# A minibinder against a CBM20 domain-containing protein

The starting design is a 76-residue minibinder that lays one strand and one helix against a CBM20 domain-containing protein from Pentapetalae. All structures and binding effects described here are computed, not measured.

Target sequence: MVNLGLFSSSRTVRSITVSFGIPYFTHWGQNILVCGSEPVLGSWNVKKGLLLSPSHQDNELIWTGSIPVSVGFECEYNYYVVDENKNVLRVEAGKKRKLVLPDGAEDGQLVALHDLWQVLPDPDSS

Starting design: MINDPNYELIMEIMRGAGDRPVILYIYIDKDGNYNFVLYVRGRQVKWLVTPNSERAFRRGFARMIRILEREWEKLQ

Predicted complex (target, then binder):
Amino acid sequence: MVNLGLFSSSRTVRSITVSFGIPYFTHWGQNILVCGSEPVLGSWNVKKGLLLSPSHQDNELIWTGSIPVSVGFECEYNYYVVDENKNVLRVEAGKKRKLVLPDGAEDGQLVALHDLWQVLPDPDSS
Amino acid sequence: MINDPNYELIMEIMRGAGDRPVILYIYIDKDGNYNFVLYVRGRQVKWLVTPNSERAFRRGFARMIRILEREWEKLQ
Repeated sequence: MVNLGLFSSSRTVRSITVSFGIPYFTHWGQNILVCGSEPVLGSWNVKKGLLLSPSHQDNELIWTGSIPVSVGFECEYNYYVVDENKNVLRVEAGKKRKLVLPDGAEDGQLVALHDLWQVLPDPDSS
Repeated sequence: MINDPNYELIMEIMRGAGDRPVILYIYIDKDGNYNFVLYVRGRQVKWLVTPNSERAFRRGFARMIRILEREWEKLQ
């Protein structure tokens, strides 16, 4: 079996895989995208954000996508519903999400995020 | 892995592959506290609860990751 996994793409110093995951039903022709503060997430430019891939699991539509990051990675991010041209159709409500990885993380770790679409404002967002 | 509606899984960190990895699960409980639960080859080995603050989360995360890596090293 040929393993062409993204995790073996380099012998670089520190590479942790962060996998975004969110269940969300979309209309045909709509996708879920992650946009965030760091360049790997588009630097808040949705056109450069991470387009997630859909998967049907047990009558649930789950969107996933992964990025390689370094030790100590921190970012803010949000989920977006976009069309085929990455035009924004809907933005997740509430406070921007925050991801913080500690300095102790090492190569070979997979960090899987289990997010739920936020439909109510965070009390602190005012 | 906890299968209890009082715990909402928000993150998991996995080290290794195959049937028996070292996995750290992170939940929010109904009181809003973080729960860090470490499994080694399917057996729960540590459970840490922290308040719902960024500082407490960072400290708990770092502690549990060090334990995860130590347990992973024992399996090598």

The binder's first strand pairs with a target strand, its I10, E12 and M14 forming backbone hydrogen bonds with target H114, A112 and L110. On the helix, E54 and R58 form salt bridges with target K98 and E74, while F61, I65 and E69 lie along the target loop from P102 to Q109. Each candidate adds one binder mutation to the parent sequence, the best design so far.

## The strand and its surroundings

R15L ranks far lower than the starting design. At the end of the strand, arginine hydrogen-bonds to the backbone of target D107 and rests against G108 and Q109. Leucine cannot supply that bond, which may be why no reliable binding pose emerges.

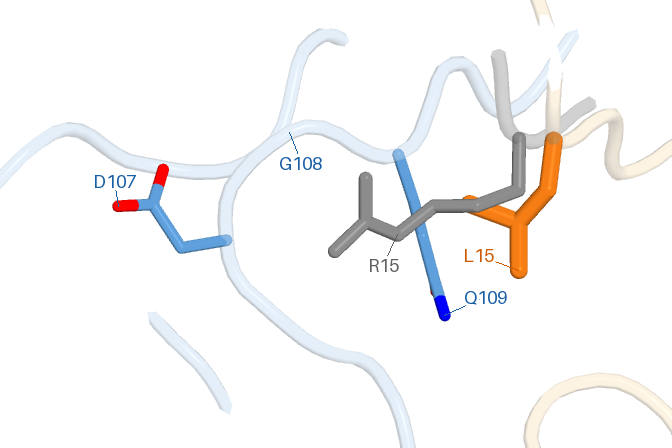
R15L, with the old side chain gray, the new one orange and target D107, G108 and Q109 blue. Throughout, dashed lines are the polar contacts of just the one model drawn; the text counts only contacts that most of the models share.

F61L, on the helix, leaves the ranking about level and is not kept. Either side chain touches target P102, as binder I65 now does too, so the aromatic ring seems dispensable.

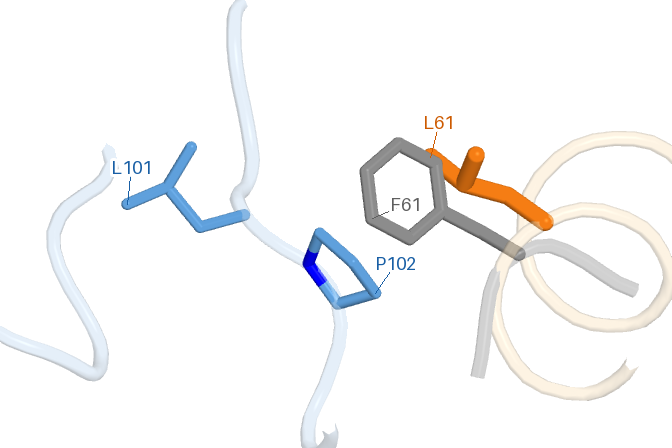
F61L beside target L101 and P102.

With I13V, the modelled interface improves, and this candidate becomes the parent sequence. Valine is one carbon smaller but meets the same target residues, Q109 and V111, so the contacts do not explain the gain.

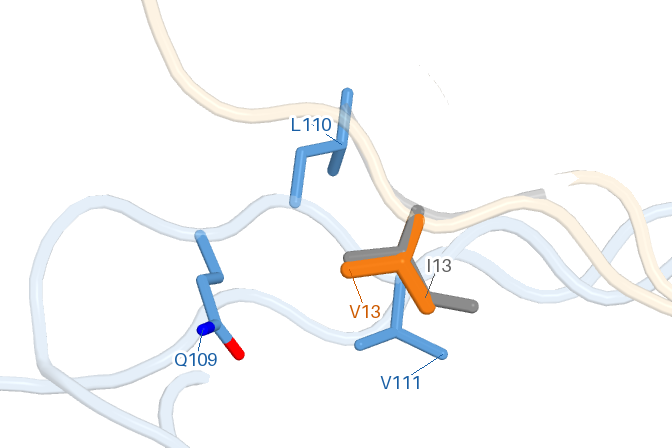
I13V with target Q109, L110 and V111.

M14R makes little difference, and methionine stays. Both residues hydrogen-bond to target L110 through the backbone and lean against it. Arginine's long aliphatic stem probably stands in for methionine.

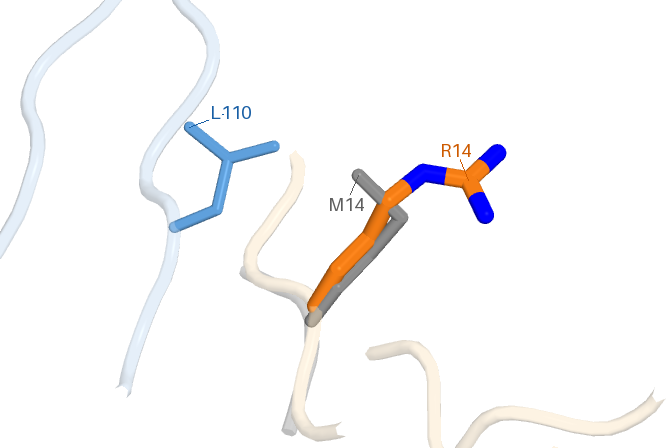
M14R next to target L110.

The modelled interface deteriorates sharply with L9H. Leucine, early in the strand, lies against target H114, whereas the histidine candidate cannot be placed with confidence. A polar ring appears to be a poor substitute for this hydrophobic contact.

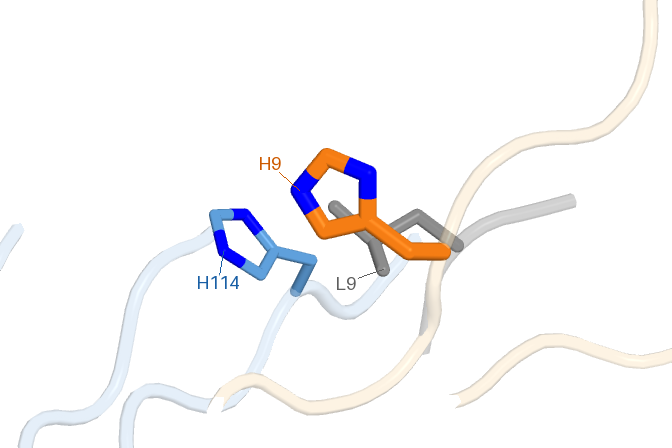
L9H and target H114.

N52I ranks alongside the parent sequence and is set aside. Neither residue at this binder loop position keeps a consistent contact with the target.

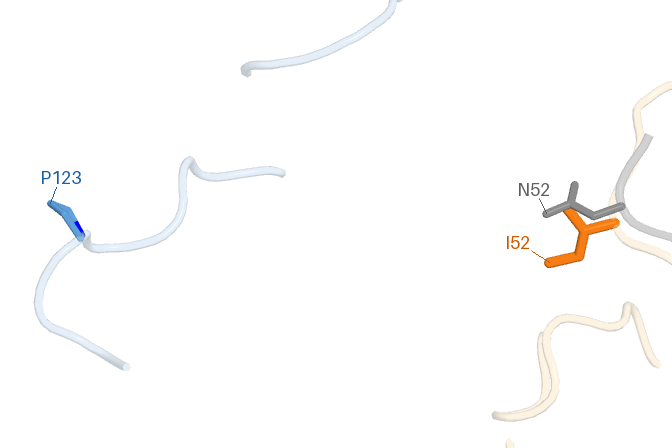
N52I shown with target P123.

M11R ranks much lower. Methionine sits against V111 and L113 on the target strand, and with arginine no dependable pose is found. The likely cost is pressing a charge onto a hydrophobic surface.

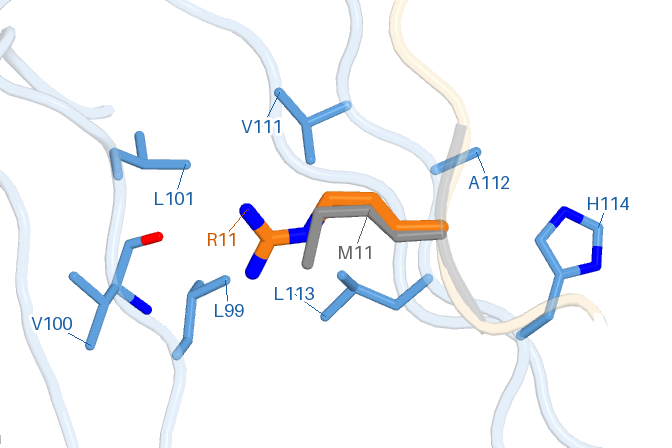
M11R laid onto the parent's pose, with target L99 to L101 and V111 to H114.

M11S also falls far below the parent sequence, with no convincing pose. Serine is small and polar, and probably leaves target V111 and L113 uncovered. Avoiding a charge is evidently not enough here.

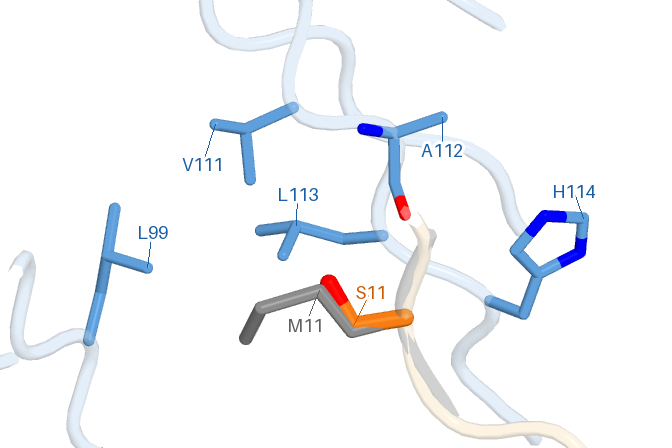
M11S laid onto the parent's pose, with target L99 and V111 to H114.

With I10Y, the candidate ranks lower. The backbone hydrogen bond to target H114 persists, leaving no clear cause among the contacts. Isoleucine's branched side chain generally favors strands and may support the pairing better.

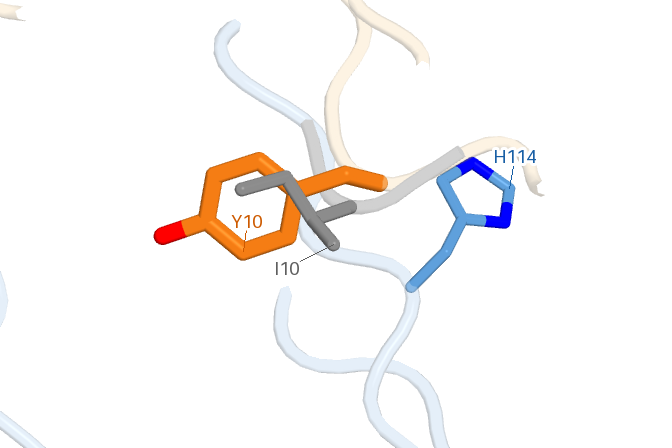
I10Y beside target H114.

## Where helix and strand meet the target loop

I65Q ranks higher and is carried forward with V13. Isoleucine touches target P102 and G104; glutamine keeps both, reaches A105 and hydrogen-bonds to Q109. Its amide plausibly suits this partly polar loop. Elsewhere, binder R15 gains a hydrogen bond to the backbone of target D107, while binder E12 stops packing against target A112.

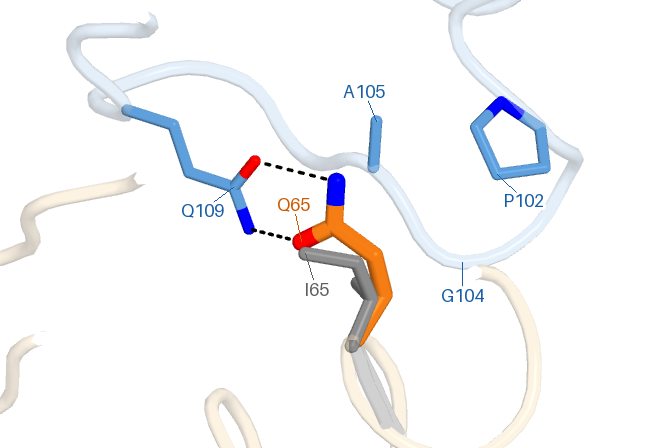
I65Q among target P102, G104, A105 and Q109.

Back on the strand, M11F makes the modelled interface deteriorate badly. The ring keeps target L113 but trades V111 for L99, and binder E54 loses its salt bridge to target K98. Taken with the arginine and serine results, this suggests that the site needs methionine's flexible shape as well as its hydrophobicity.

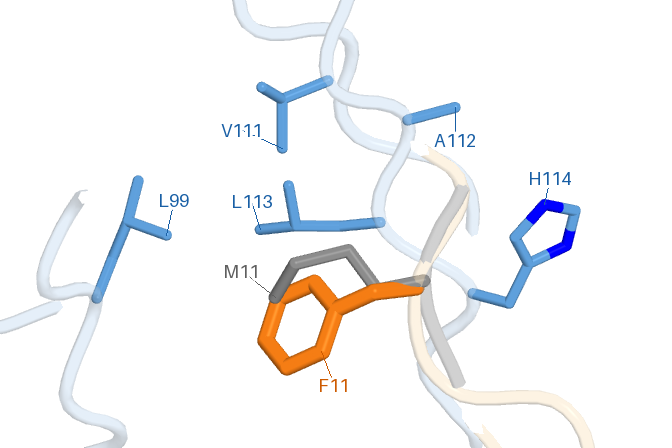
M11F with target L99 and V111 to H114.

F61L, made in the current parent sequence, ranks higher and is retained. Phenylalanine contacts only target P102, while leucine also reaches V100 and L101. Binder F57 now meets target V100, and binder V13 shifts from target Q109 to P102. Binder R15 exchanges its bond to target D107 for a salt bridge with E106, and binder E69 loses its hydrogen bond to target Q109.

The same mutation is neutral without V13 and Q65. One or both may let the smaller side chain settle against the loop, illustrating how a mutation's effect depends on its background.

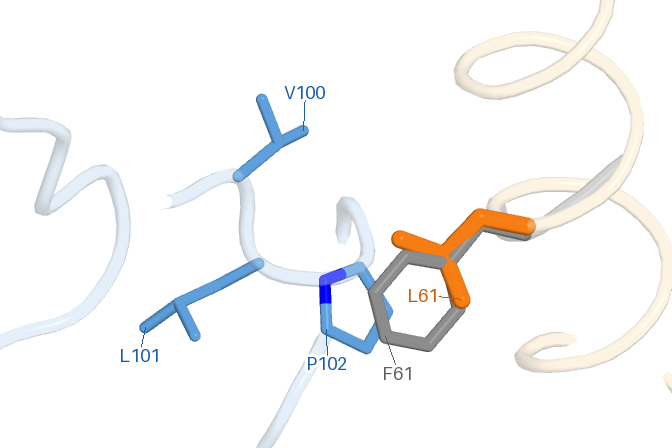
F61L against target V100, L101 and P102.

## The far end of the helix

Q65A ranks lower. Alanine keeps target P102 but gives up G104, A105 and the hydrogen bond to Q109. Binder R15 and E69 return to their earlier hydrogen bonds, and binder F57 leaves target V100. A methyl group seems too short to do glutamine's work.

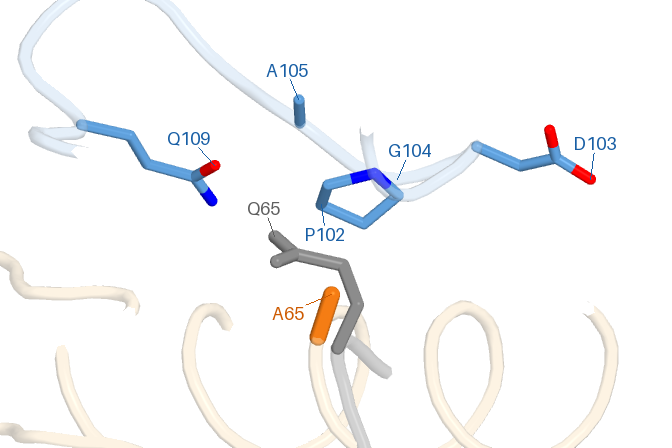
Q65A with target P102 to A105 and Q109.

The modelled interface improves with E69N, which joins the parent sequence. Glutamate lies against target E106, bringing two negative charges together. Neutral asparagine instead hydrogen-bonds to the backbone of target G104. Both the relieved repulsion and the new bond may contribute, although binder V13 loses touch with target P102.

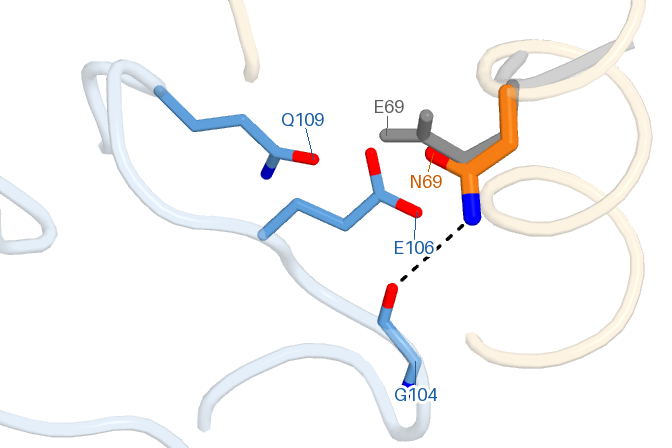
E69N near target G104, E106 and Q109.

Q65Y ranks far lower. Tyrosine preserves glutamine's contacts, adds packing against target D103 and Q109, and hydrogen-bonds to the backbone of G104, A105 and E106. However, binder N69 loses its bond to target G104, and binder R15 comes away from target Q109. The bulky ring may displace its neighbors, so extra contacts at one position need not make a better interface.

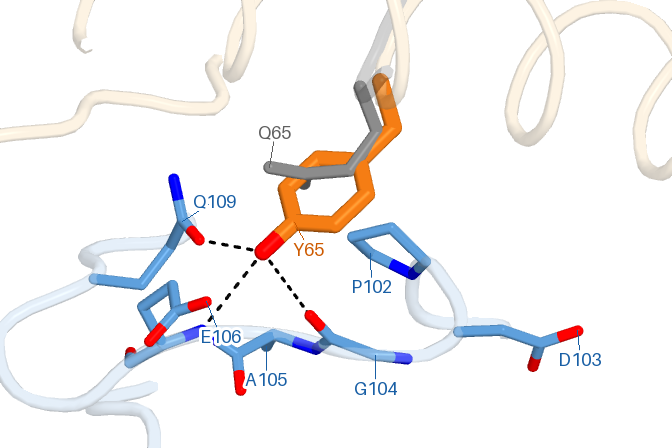
Q65Y along target P102 to E106 and Q109.

L68F leaves the ranking essentially unchanged and is not adopted. Both residues merely graze target Q109. Binder E12 loses its hydrogen bond to target H114, and binder R15 its packing against target E106, without evident cost.

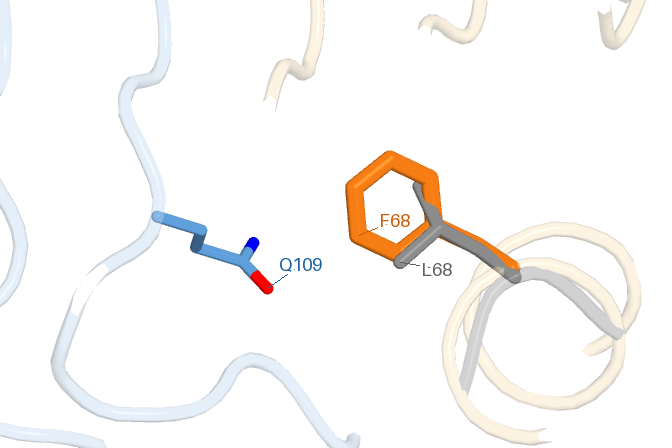
L68F beside target Q109.

## The whole interface

The best design overall is I13V/F61L/I65Q/E69N. It ranks far higher than the starting design, and its interface is predicted with confidence.

Final sequence: MINDPNYELIMEVMRGAGDRPVILYIYIDKDGNYNFVLYVRGRQVKWLVTPNSERAFRRGLARMQRILNREWEKLQ

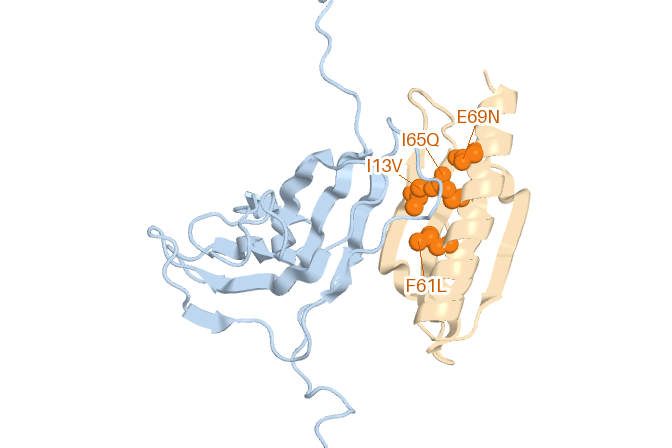
The final complex, with the target pale blue, the binder pale orange and the mutated side chains as orange spheres.

The predictions favor a binder strand that pairs with target L110, A112 and H114 through the backbone of positions 14, 12 and 10. Along it, they prefer leucine at 9 against target H114, flexible, hydrophobic methionine at 11 against target V111, compact valine at 13, and arginine at 15 beside target E106 and Q109.

On the helix, they favor leucine at 61 against target P102, in the company of V13 and Q65. Neutral amides suit the target loop, with binder Q65 bonding to target Q109 and binder N69 to the backbone of target G104. The salt bridges from binder E54 and R58 remain, though neither position is varied.

The predictions disfavor histidine at binder position 9, tyrosine at 10, a charged, very small or aromatic residue at 11, and leucine at 15. They also weigh against a tiny or bulky side chain at 65 and a negative charge facing target E106.